# Side-chain recognition between a minibinder and a carrier domain

The target is a carrier domain-containing protein from Actinoalloteichus.

Target sequence: MTGRLAVEETRVLTEVIAVIAAACPRVDPEIDEIIMSTNLREDLAIASVELINVVGRLKMRYDDDVDFLDLVVGFQQCDIEALTVGSLVEYIVSKLAQEKH

Starting minibinder: SREERIEEKIDDFIKDIYQFVKLDPKDEKDFSKLLRDIILKMLDGPETDLEDPKKIIRDFLEKSKVLKKDKKEIKKLAAAIVKLISFFVYDVLN

This is the structural model for those sequences.
């Protein structure tokens, strides 16, 4: 992975991990290895209330730069079960790139 | 009891909804009652007499004087809230 996209992805990943830990007190980033492929439901046991809190906290953090309402409206139940930490990170990075243009 | 745990989950879910929408205190009281009614009807199953919950939520939000959003943004917000309710209901029911 090269250049500024890798740096931006790493920065966003760090922020998403912090939000998950804040929303889900049982998740401990020092014990639970959290990487892009980490599944929210299967690996972290994040329930829908906790996911809603995660997305809500991300909305507050990124405000107008990322439209999380579009993300939520597009979700299907099968998407939620397959959702990874990387899914959130890639969405954010993609939308931040679009906003600068 | 199981019913008390579900009520606590509903309360927590409704609190989290206010991360997505800001209303004044009177509207929050009324909106929370509306959301609870929708959630309870959806928990009863697809055979309940629950008409378009998106329209119900949208109509409520359009009346808010604090929520400074145009009708297109309110429609998207209502759709998102209904989606979040659906995920919550699914998790409760499995």
């Amino acid at each position: 992975m090269t250049g500024r996209l890798a740096v931006e992805e790493t920065r966003v990943l760090t922020e998403v991990i912090a939000v998950i830990a804040a929303a889900c007190p049982r998740v401990d980033p020092e014990i639970d290895e959290i990487i892009m492929s980490t599944n929210l439901r299967e690996d972290l046991a994040i329930a829908s209330v906790e996911l809603i809190n995660v997305v809500g906290r991300l909305k507050m953090r990124y405000d107008d730069d990322v439209d999380f309402l579009d993300l939520v409206v597009g979700f299907q139940q099968c998407d939620i079960e397959a959702l990874t930490v990387g899914s959130l990170v890639e969405y954010i990075v993609s939308k931040l790139a679009q906003e600068k243009h | 009891s199981r019913e008390e745990r579900i009520e606590e989950k509903i309360d927590d879910f409704i609190k989290d909804i206010y991360q997505f929408v800001k209303l004044d205190p009177k509207d929050e009281k009324d909106f929370s009652k509306l959301l609870r009614d929708i959630i309870l009807k959806m928990l009863d199953g697809p055979e309940t007499d629950l008409e378009d919950p998106k329209k119900i939520i949208r109509d409520f939000l359009e009346k808010s004087k604090v929520l400074k959003k145009d009708k297109k943004e309110i429609k998207k917000l209502a759709a998102a809230i209904v989606k979040l309710i659906s995920f919550f209901v699914y998790d409760v029911l499995n």

All structures and effects on binding described here come from computation, not from experiment.

## The middle and end of helix 4

The first mutant changes binder leucine 84 to glutamine. The leucine, on helix 4, rests against target Ile52 and Val72. The mutant ranks far lower than the starting design, and no reliable bound arrangement emerges. A polar amide probably loses its hydrogen bonds to water between these hydrophobic side chains and gains little in return.

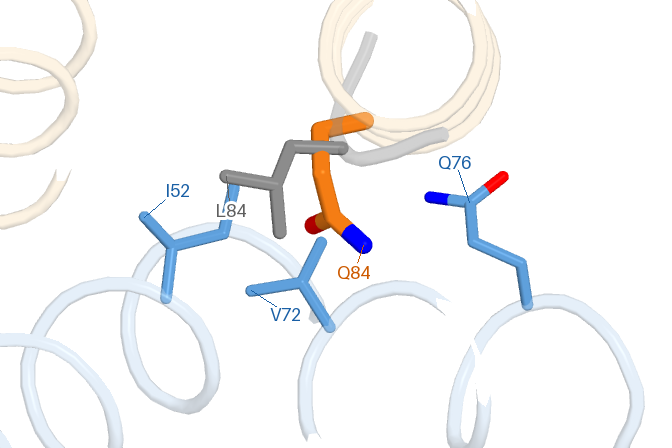
Leucine 84 to glutamine, with the old side chain in gray, the new one in orange, and target Ile52, Val72 and Gln76 in blue. In every panel, a dashed line is a polar contact in that particular model; only those that persist from model to model count as bonds in the text.

The next pairs alanine 80 to valine with aspartate 91 to glutamate. Binder Ala80 touches target Val72, while binder Asp91 forms a salt bridge to target Arg41 and hydrogen-bonds to the side chain and backbone of target Ser48. The pair underperforms the starting design in silico. The glutamate keeps those polar links and the valine also reaches target Leu69, so the contacts do not explain the decline.

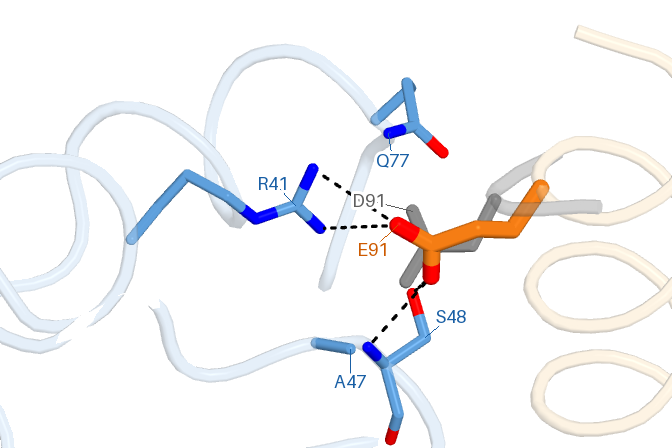
Aspartate 91 to glutamate, beside target Arg41 and Ser48.

## Helix 1 and the aromatic side chains

On binder helix 1, aspartate 16 to alanine replaces an acid lying against target Asn53. The swap is computed to be favorable, and this mutant becomes the best design so far. The alanine meets target Ile52, and binder Phe20 gains contact with target Leu69. Removing a charge beside a hydrophobic surface may let the helix settle more comfortably. Ala16 is carried forward.

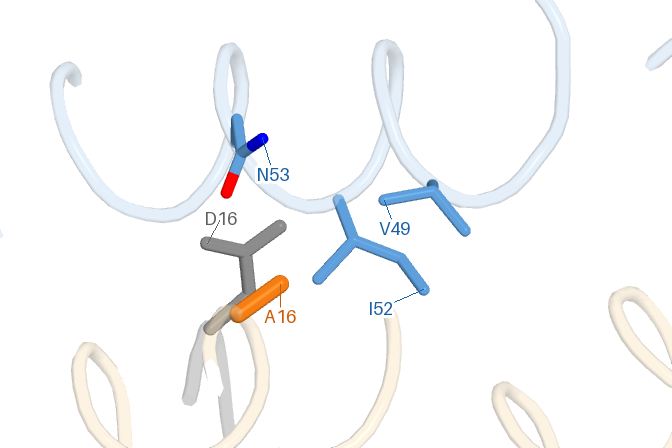
Aspartate 16 to alanine, near target Val49, Ile52 and Asn53.

Tyrosine 90 to phenylalanine takes the hydroxyl off a helix 4 ring that leans on target Gln77. The mutant ranks about level with the best design so far and is not kept. The ring still meets the same glutamine, suggesting that the hydroxyl adds little.

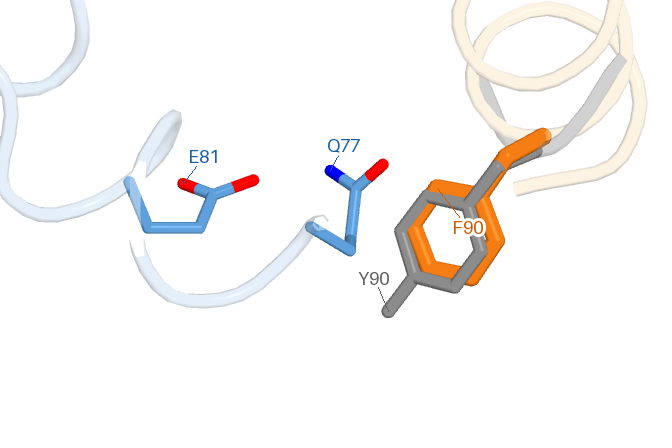
Tyrosine 90 to phenylalanine, with target Gln77 and Glu81.

Lysine 83 to glutamate comes with phenylalanine 87 to leucine. The binder's lysine lies along target Val72, Val73 and Phe75, hydrogen-bonding to the backbone of the last, and its phenylalanine sits among target Phe75, Gln76, Gln77 and Ile80. This mutant is inferior by the score. Of the target's residues, the glutamate touches only Gln76, and the leucine only Phe75 and Ile80. The lost hydrogen bond, the reduced packing or both could be responsible.

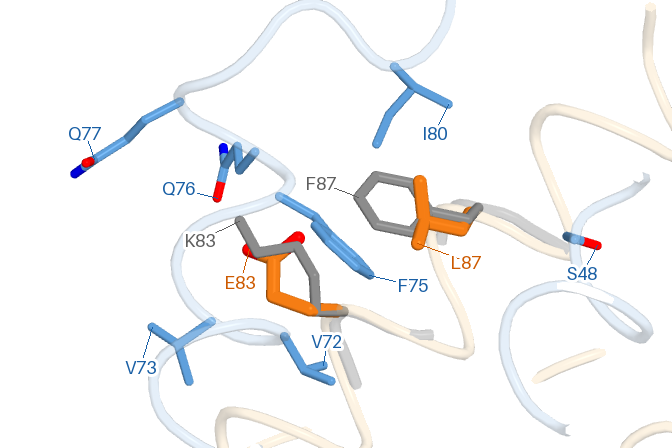
Lysine 83 to glutamate and phenylalanine 87 to leucine, around target Val72, Phe75, Gln76 and Ile80.

Back on helix 1, aspartate 12 to valine accompanies phenylalanine 20 to tryptophan. Binder Asp12 only grazes target Val49, whereas binder Phe20 nestles among target Ile52, Val55, Gly56, Lys59 and Leu69. The pair is predicted to be harmless but no improvement, and is set aside. The valine packs against target Val49, and the tryptophan adds target Phe68 and Val72, plus a hydrogen bond to the backbone of target Ile52. Losses may offset these gains: binder Ala16 leaves target Ile52, and binder Gln19 loses its hydrogen bond to target Asn53.

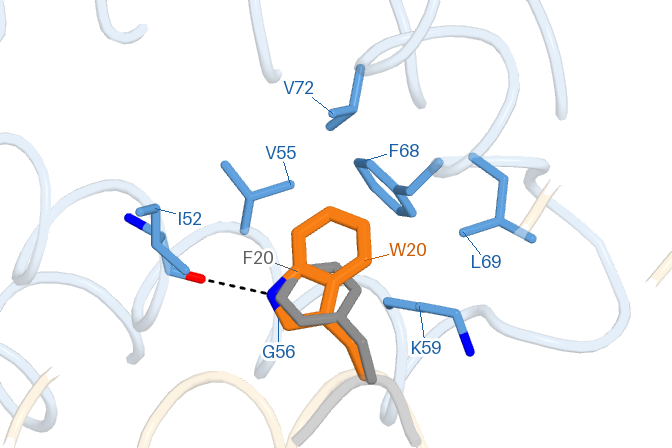
Phenylalanine 20 to tryptophan, among target Ile52, Val55, Phe68, Leu69 and Val72.

## Facing target Ile52, Leu69 and Val72

Phenylalanine 20 to glutamate and leucine 77 to glutamine alter binder residues that both touch target Leu69, from helices 1 and 4 respectively. Together they are computed to be strongly unfavorable, and the binder cannot be placed with confidence. Polar groups probably suit this largely hydrophobic patch poorly, though the swaps cannot be judged separately.

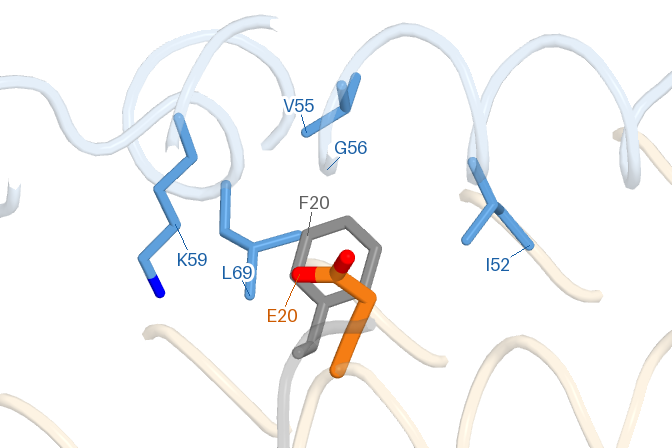
Phenylalanine 20 to glutamate, with target Ile52, Val55, Lys59 and Leu69.

Another mutant combines aspartate 12 to serine, at the fringe near target Val49, with leucine 84 to glutamate, against target Ile52 and Val72. It ranks far below the best design so far and yields no trustworthy complex. Burying a carboxylate at position 84 is the likelier cause, given the result with glutamine alone.

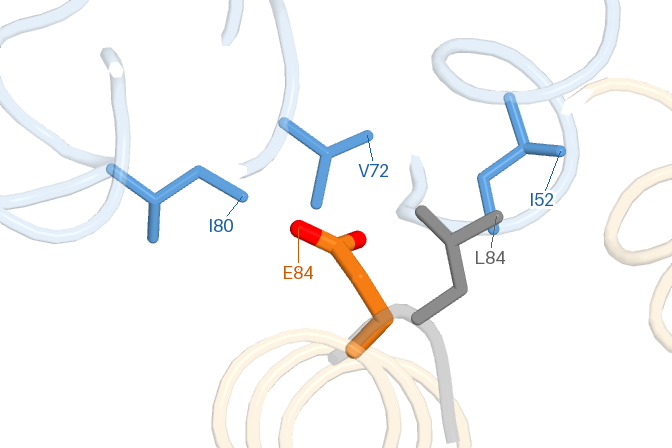
Leucine 84 to glutamate, near target Ile52, Val72 and Ile80.

Leucine 84 to glutamate appears again with lysine 9 to tyrosine, which replaces a helix 1 residue that just brushes target Val49. This combination is predicted to be very harmful, and its binding mode is also uncertain. The shared glutamate again points to the cost of a charge facing target Ile52 and Val72.

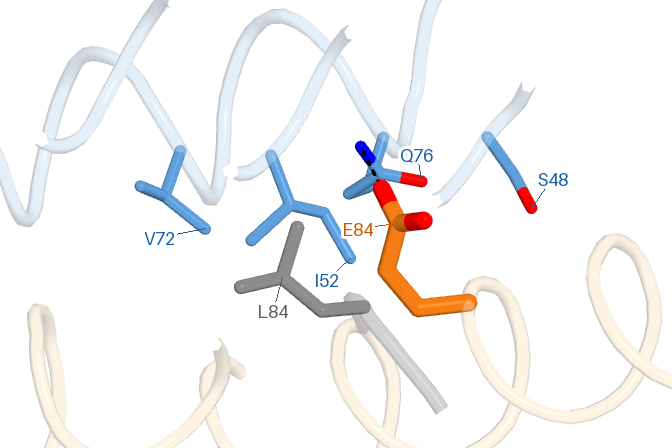
Leucine 84 to glutamate, with target Ser48, Ile52, Val72 and Gln76.

## Along the length of helix 4

Lysine 76 to tyrosine replaces a binder residue that forms salt bridges with target Asp67 and Asp70 and lies against target Leu69. The mutant underperforms in silico. The tyrosine hydrogen-bonds to target Asp70 and reaches target Val73, but the salt bridges are gone. This acidic patch seems to value a positive charge above extra packing.

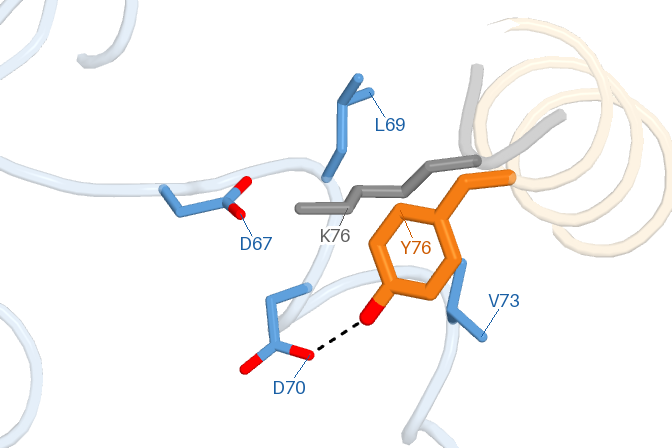
Lysine 76 to tyrosine, beside target Asp67, Leu69, Asp70 and Val73.

Leucine 77 to alanine and phenylalanine 88 to isoleucine shrink binder residues that touch target Leu69 and Val49, respectively. The ranking is essentially unchanged, and neither swap is adopted. The alanine hardly reaches its former partner, while the isoleucine spreads across target Ser48, Val49 and Ile52. Elsewhere, binder Gln19 gains target Met60, but binder Ala16 and Asp91 lose their links to target Ile52 and Arg41. Gains and losses may cancel.

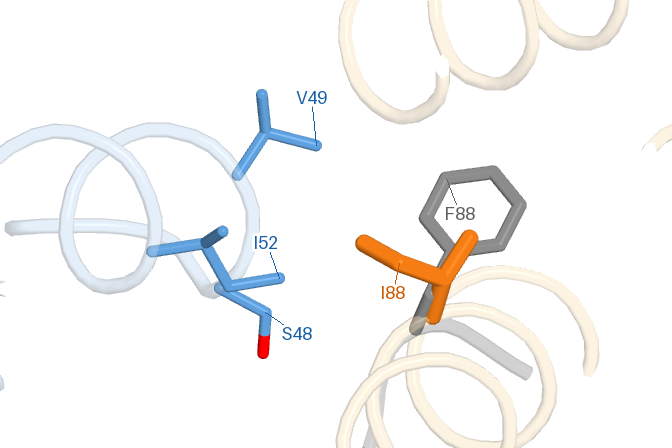
Phenylalanine 88 to isoleucine, with target Ser48, Val49 and Ile52.

Lysine 76 to alanine is then joined by leucine 84 to tyrosine, changing the binder's partners for the target's Asp67 and Asp70 and for its Ile52 and Val72. The result is far inferior by the score. The alanine keeps only target Leu69. The tyrosine retains the leucine's neighbors, but binder Phe20, Lys83 and Tyr90 each lose some packing. A bulky ring may disturb the fit, compounding the loss of the salt bridges.

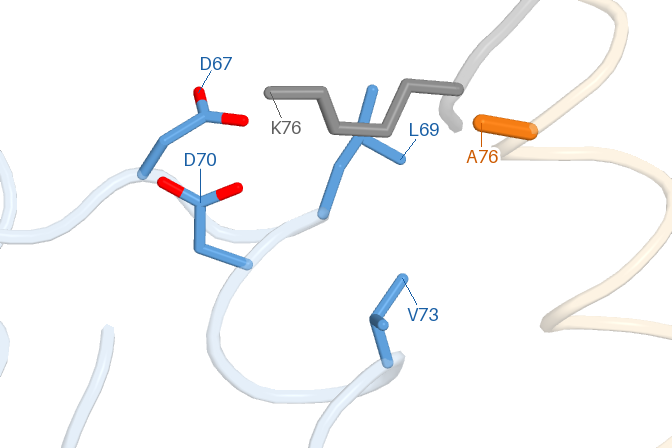
Lysine 76 to alanine, near target Asp67, Leu69 and Asp70.

Phenylalanine 87 to serine removes the binder ring that covers target Phe75, Gln76, Gln77 and Ile80. On its own, this swap is computed to be highly unfavorable. The serine only skims target Ser48 and Ile80, and distant binder Lys76 loses its salt bridge to target Asp67. The ring probably helps seat the whole helix.

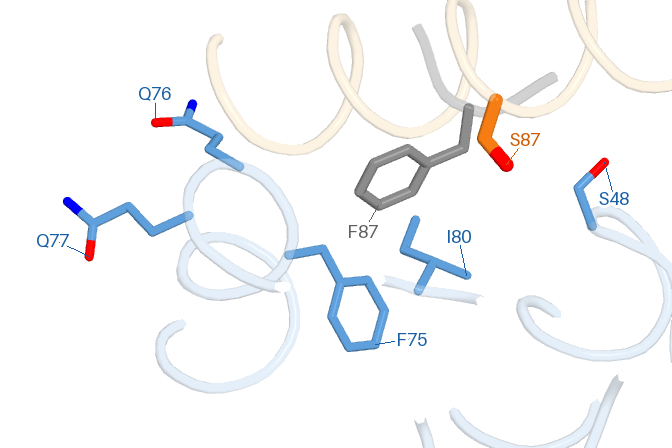
Phenylalanine 87 to serine, among target Phe75, Gln76, Gln77 and Ile80.

## Both helices and the interface rim

Aspartate 12 to lysine, at the edge by target Val49, is paired with phenylalanine 20 to leucine, in the hollow around target Val55 and Gly56. The mutant ranks much lower. The lysine stays peripheral, the leucine scarcely reaches the hollow's walls, and binder Gln19 loses target Asn53 and Gly56. Since the tryptophan mutant holds its rank, position 20 appears to need size as well as hydrophobicity, although the charge reversal may contribute.

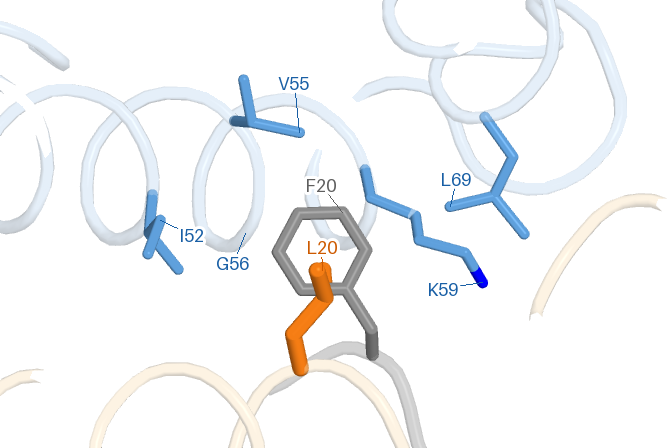
Phenylalanine 20 to leucine, with target Ile52, Val55, Gly56 and Lys59.

Phenylalanine 13 to histidine alters a helix 1 ring resting on target Ile52. The swap is predicted to be harmful. The histidine keeps that contact, while binder Phe87 loses target Gln76. A smaller, more polar ring is plausibly a poorer cover for isoleucine.

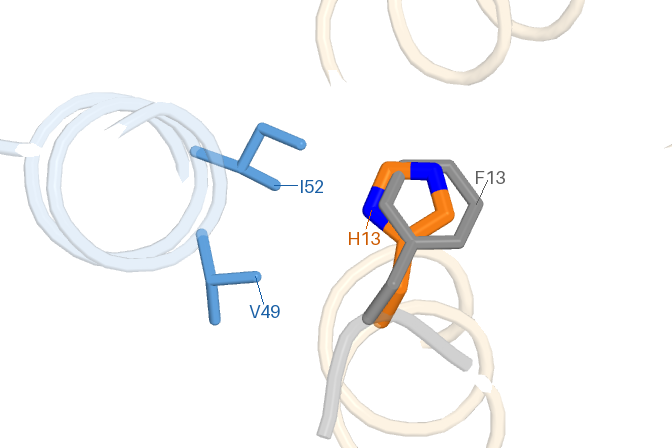
Phenylalanine 13 to histidine, beside target Val49 and Ile52.

Alanine 80 to serine adds a hydroxyl to a methyl group that, in the best design so far, touches target Leu69 and Val72. This mutant ranks lower. The serine makes only glancing contact with those residues and target Val73, probably because their hydrocarbon side chains offer no hydrogen-bond partner.

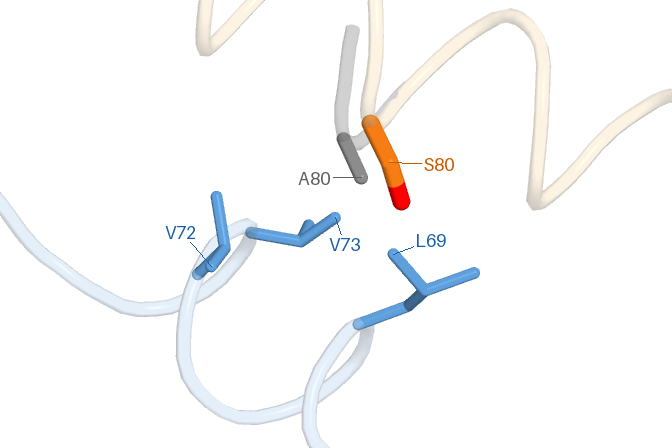
Alanine 80 to serine, near target Leu69, Val72 and Val73.

Tyrosine 90 to glutamate and aspartate 91 to asparagine change the end of helix 4, where the ring meets target Gln77 and the acid engages target Arg41 and Ser48. The pair underperforms by a wide margin in silico, leaving no dependable picture of the complex. Asparagine cannot form the salt bridge, and the glutamate may be repelled by nearby target Glu81, but neither effect is isolated.

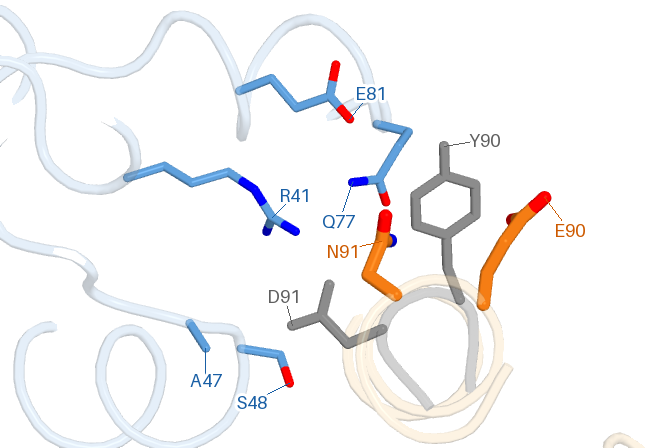
Tyrosine 90 to glutamate and aspartate 91 to asparagine, overlaid on the earlier design's pose beside target Arg41, Ser48, Gln77 and Glu81.

Leucine 84 to isoleucine, facing target Ile52 and Val72, comes with phenylalanine 87 to tyrosine, facing target Phe75, Gln76, Gln77 and Ile80. The combination is computed to be unfavorable. The isoleucine keeps the same partners, but the new tyrosine loses target Gln76 and Gln77. Altered shape at either position may outweigh a new hydrogen bond from binder Tyr90 to target Glu81.

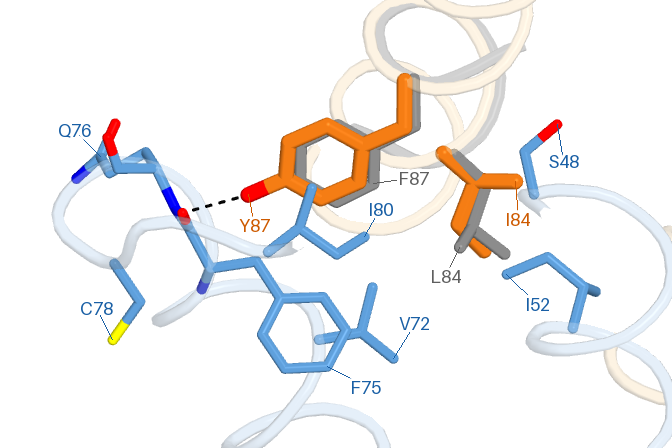
Leucine 84 to isoleucine and phenylalanine 87 to tyrosine, with target Ile52, Val72, Phe75 and Ile80.

Glutamine 19 to phenylalanine is combined with leucine 84 to methionine. The glutamine, on helix 1, hydrogen-bonds to target Asn53 and touches target Gly56, while the leucine lies against target Ile52 and Val72. This mutant outperforms the best design so far in silico, and both swaps are kept. The ring gives up the hydrogen bond and lies across target Gly56, Arg57 and Met60, and the methionine retains the leucine's partners. Broader nonpolar coverage, a more adaptable chain at position 84, or both may explain the gain.

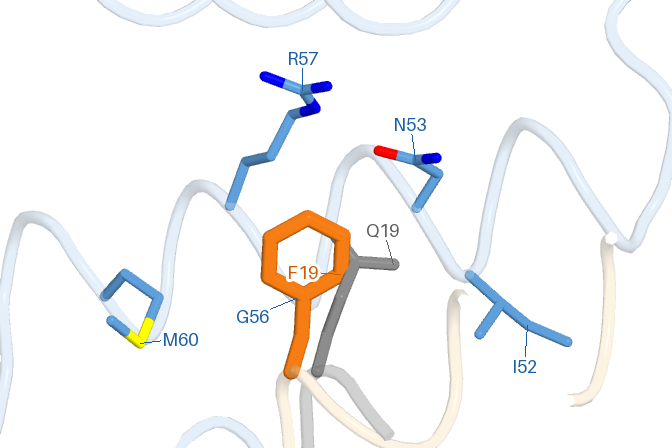
Glutamine 19 to phenylalanine, near target Asn53, Gly56, Arg57 and Met60.

## The interface as a whole

The best design overall carries aspartate 16 to alanine, glutamine 19 to phenylalanine and leucine 84 to methionine. It ranks far higher than the starting design, and its interface is predicted with confidence.

Final minibinder: SREERIEEKIDDFIKAIYFFVKLDPKDEKDFSKLLRDIILKMLDGPETDLEDPKKIIRDFLEKSKVLKKDKKEIKKLAAAIVKMISFFVYDVLN

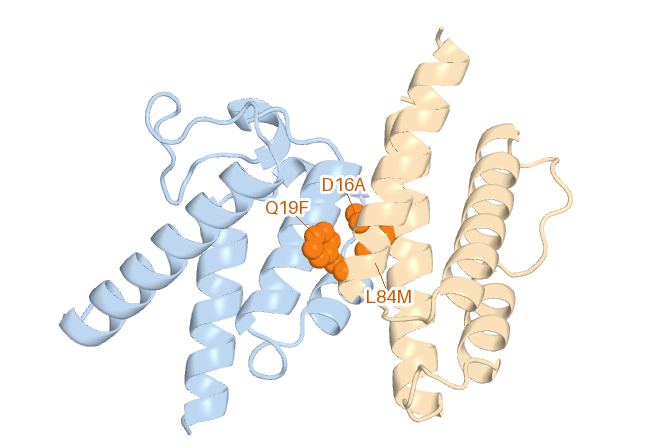
The final complex, with the target in pale blue, the binder in pale orange and the side chains that differ from the start as orange spheres.

The predictions favor a hydrophobic face built from binder helices 1 and 4, centered on positions 20, 84 and 87. Position 20 suits a large aromatic ring, position 84 leucine or methionine, and position 87 phenylalanine. Around them, the favored binder residues are phenylalanine at 13, alanine at 16 and 80 and, at least alongside Met84, phenylalanine at 19. Positions 77, 88 and 90 appear more tolerant of nonpolar replacements.

Charges are favored at the margins: binder Lys76 for target Asp67 and Asp70 and, on the weaker evidence of paired swaps, binder Lys83 for the backbone of target Phe75 and binder Asp91 for target Arg41 and Ser48. The predictions argue against polar groups in the hydrophobic center, smaller side chains at 20 or 87, and trading the positive charge at 76 for added packing.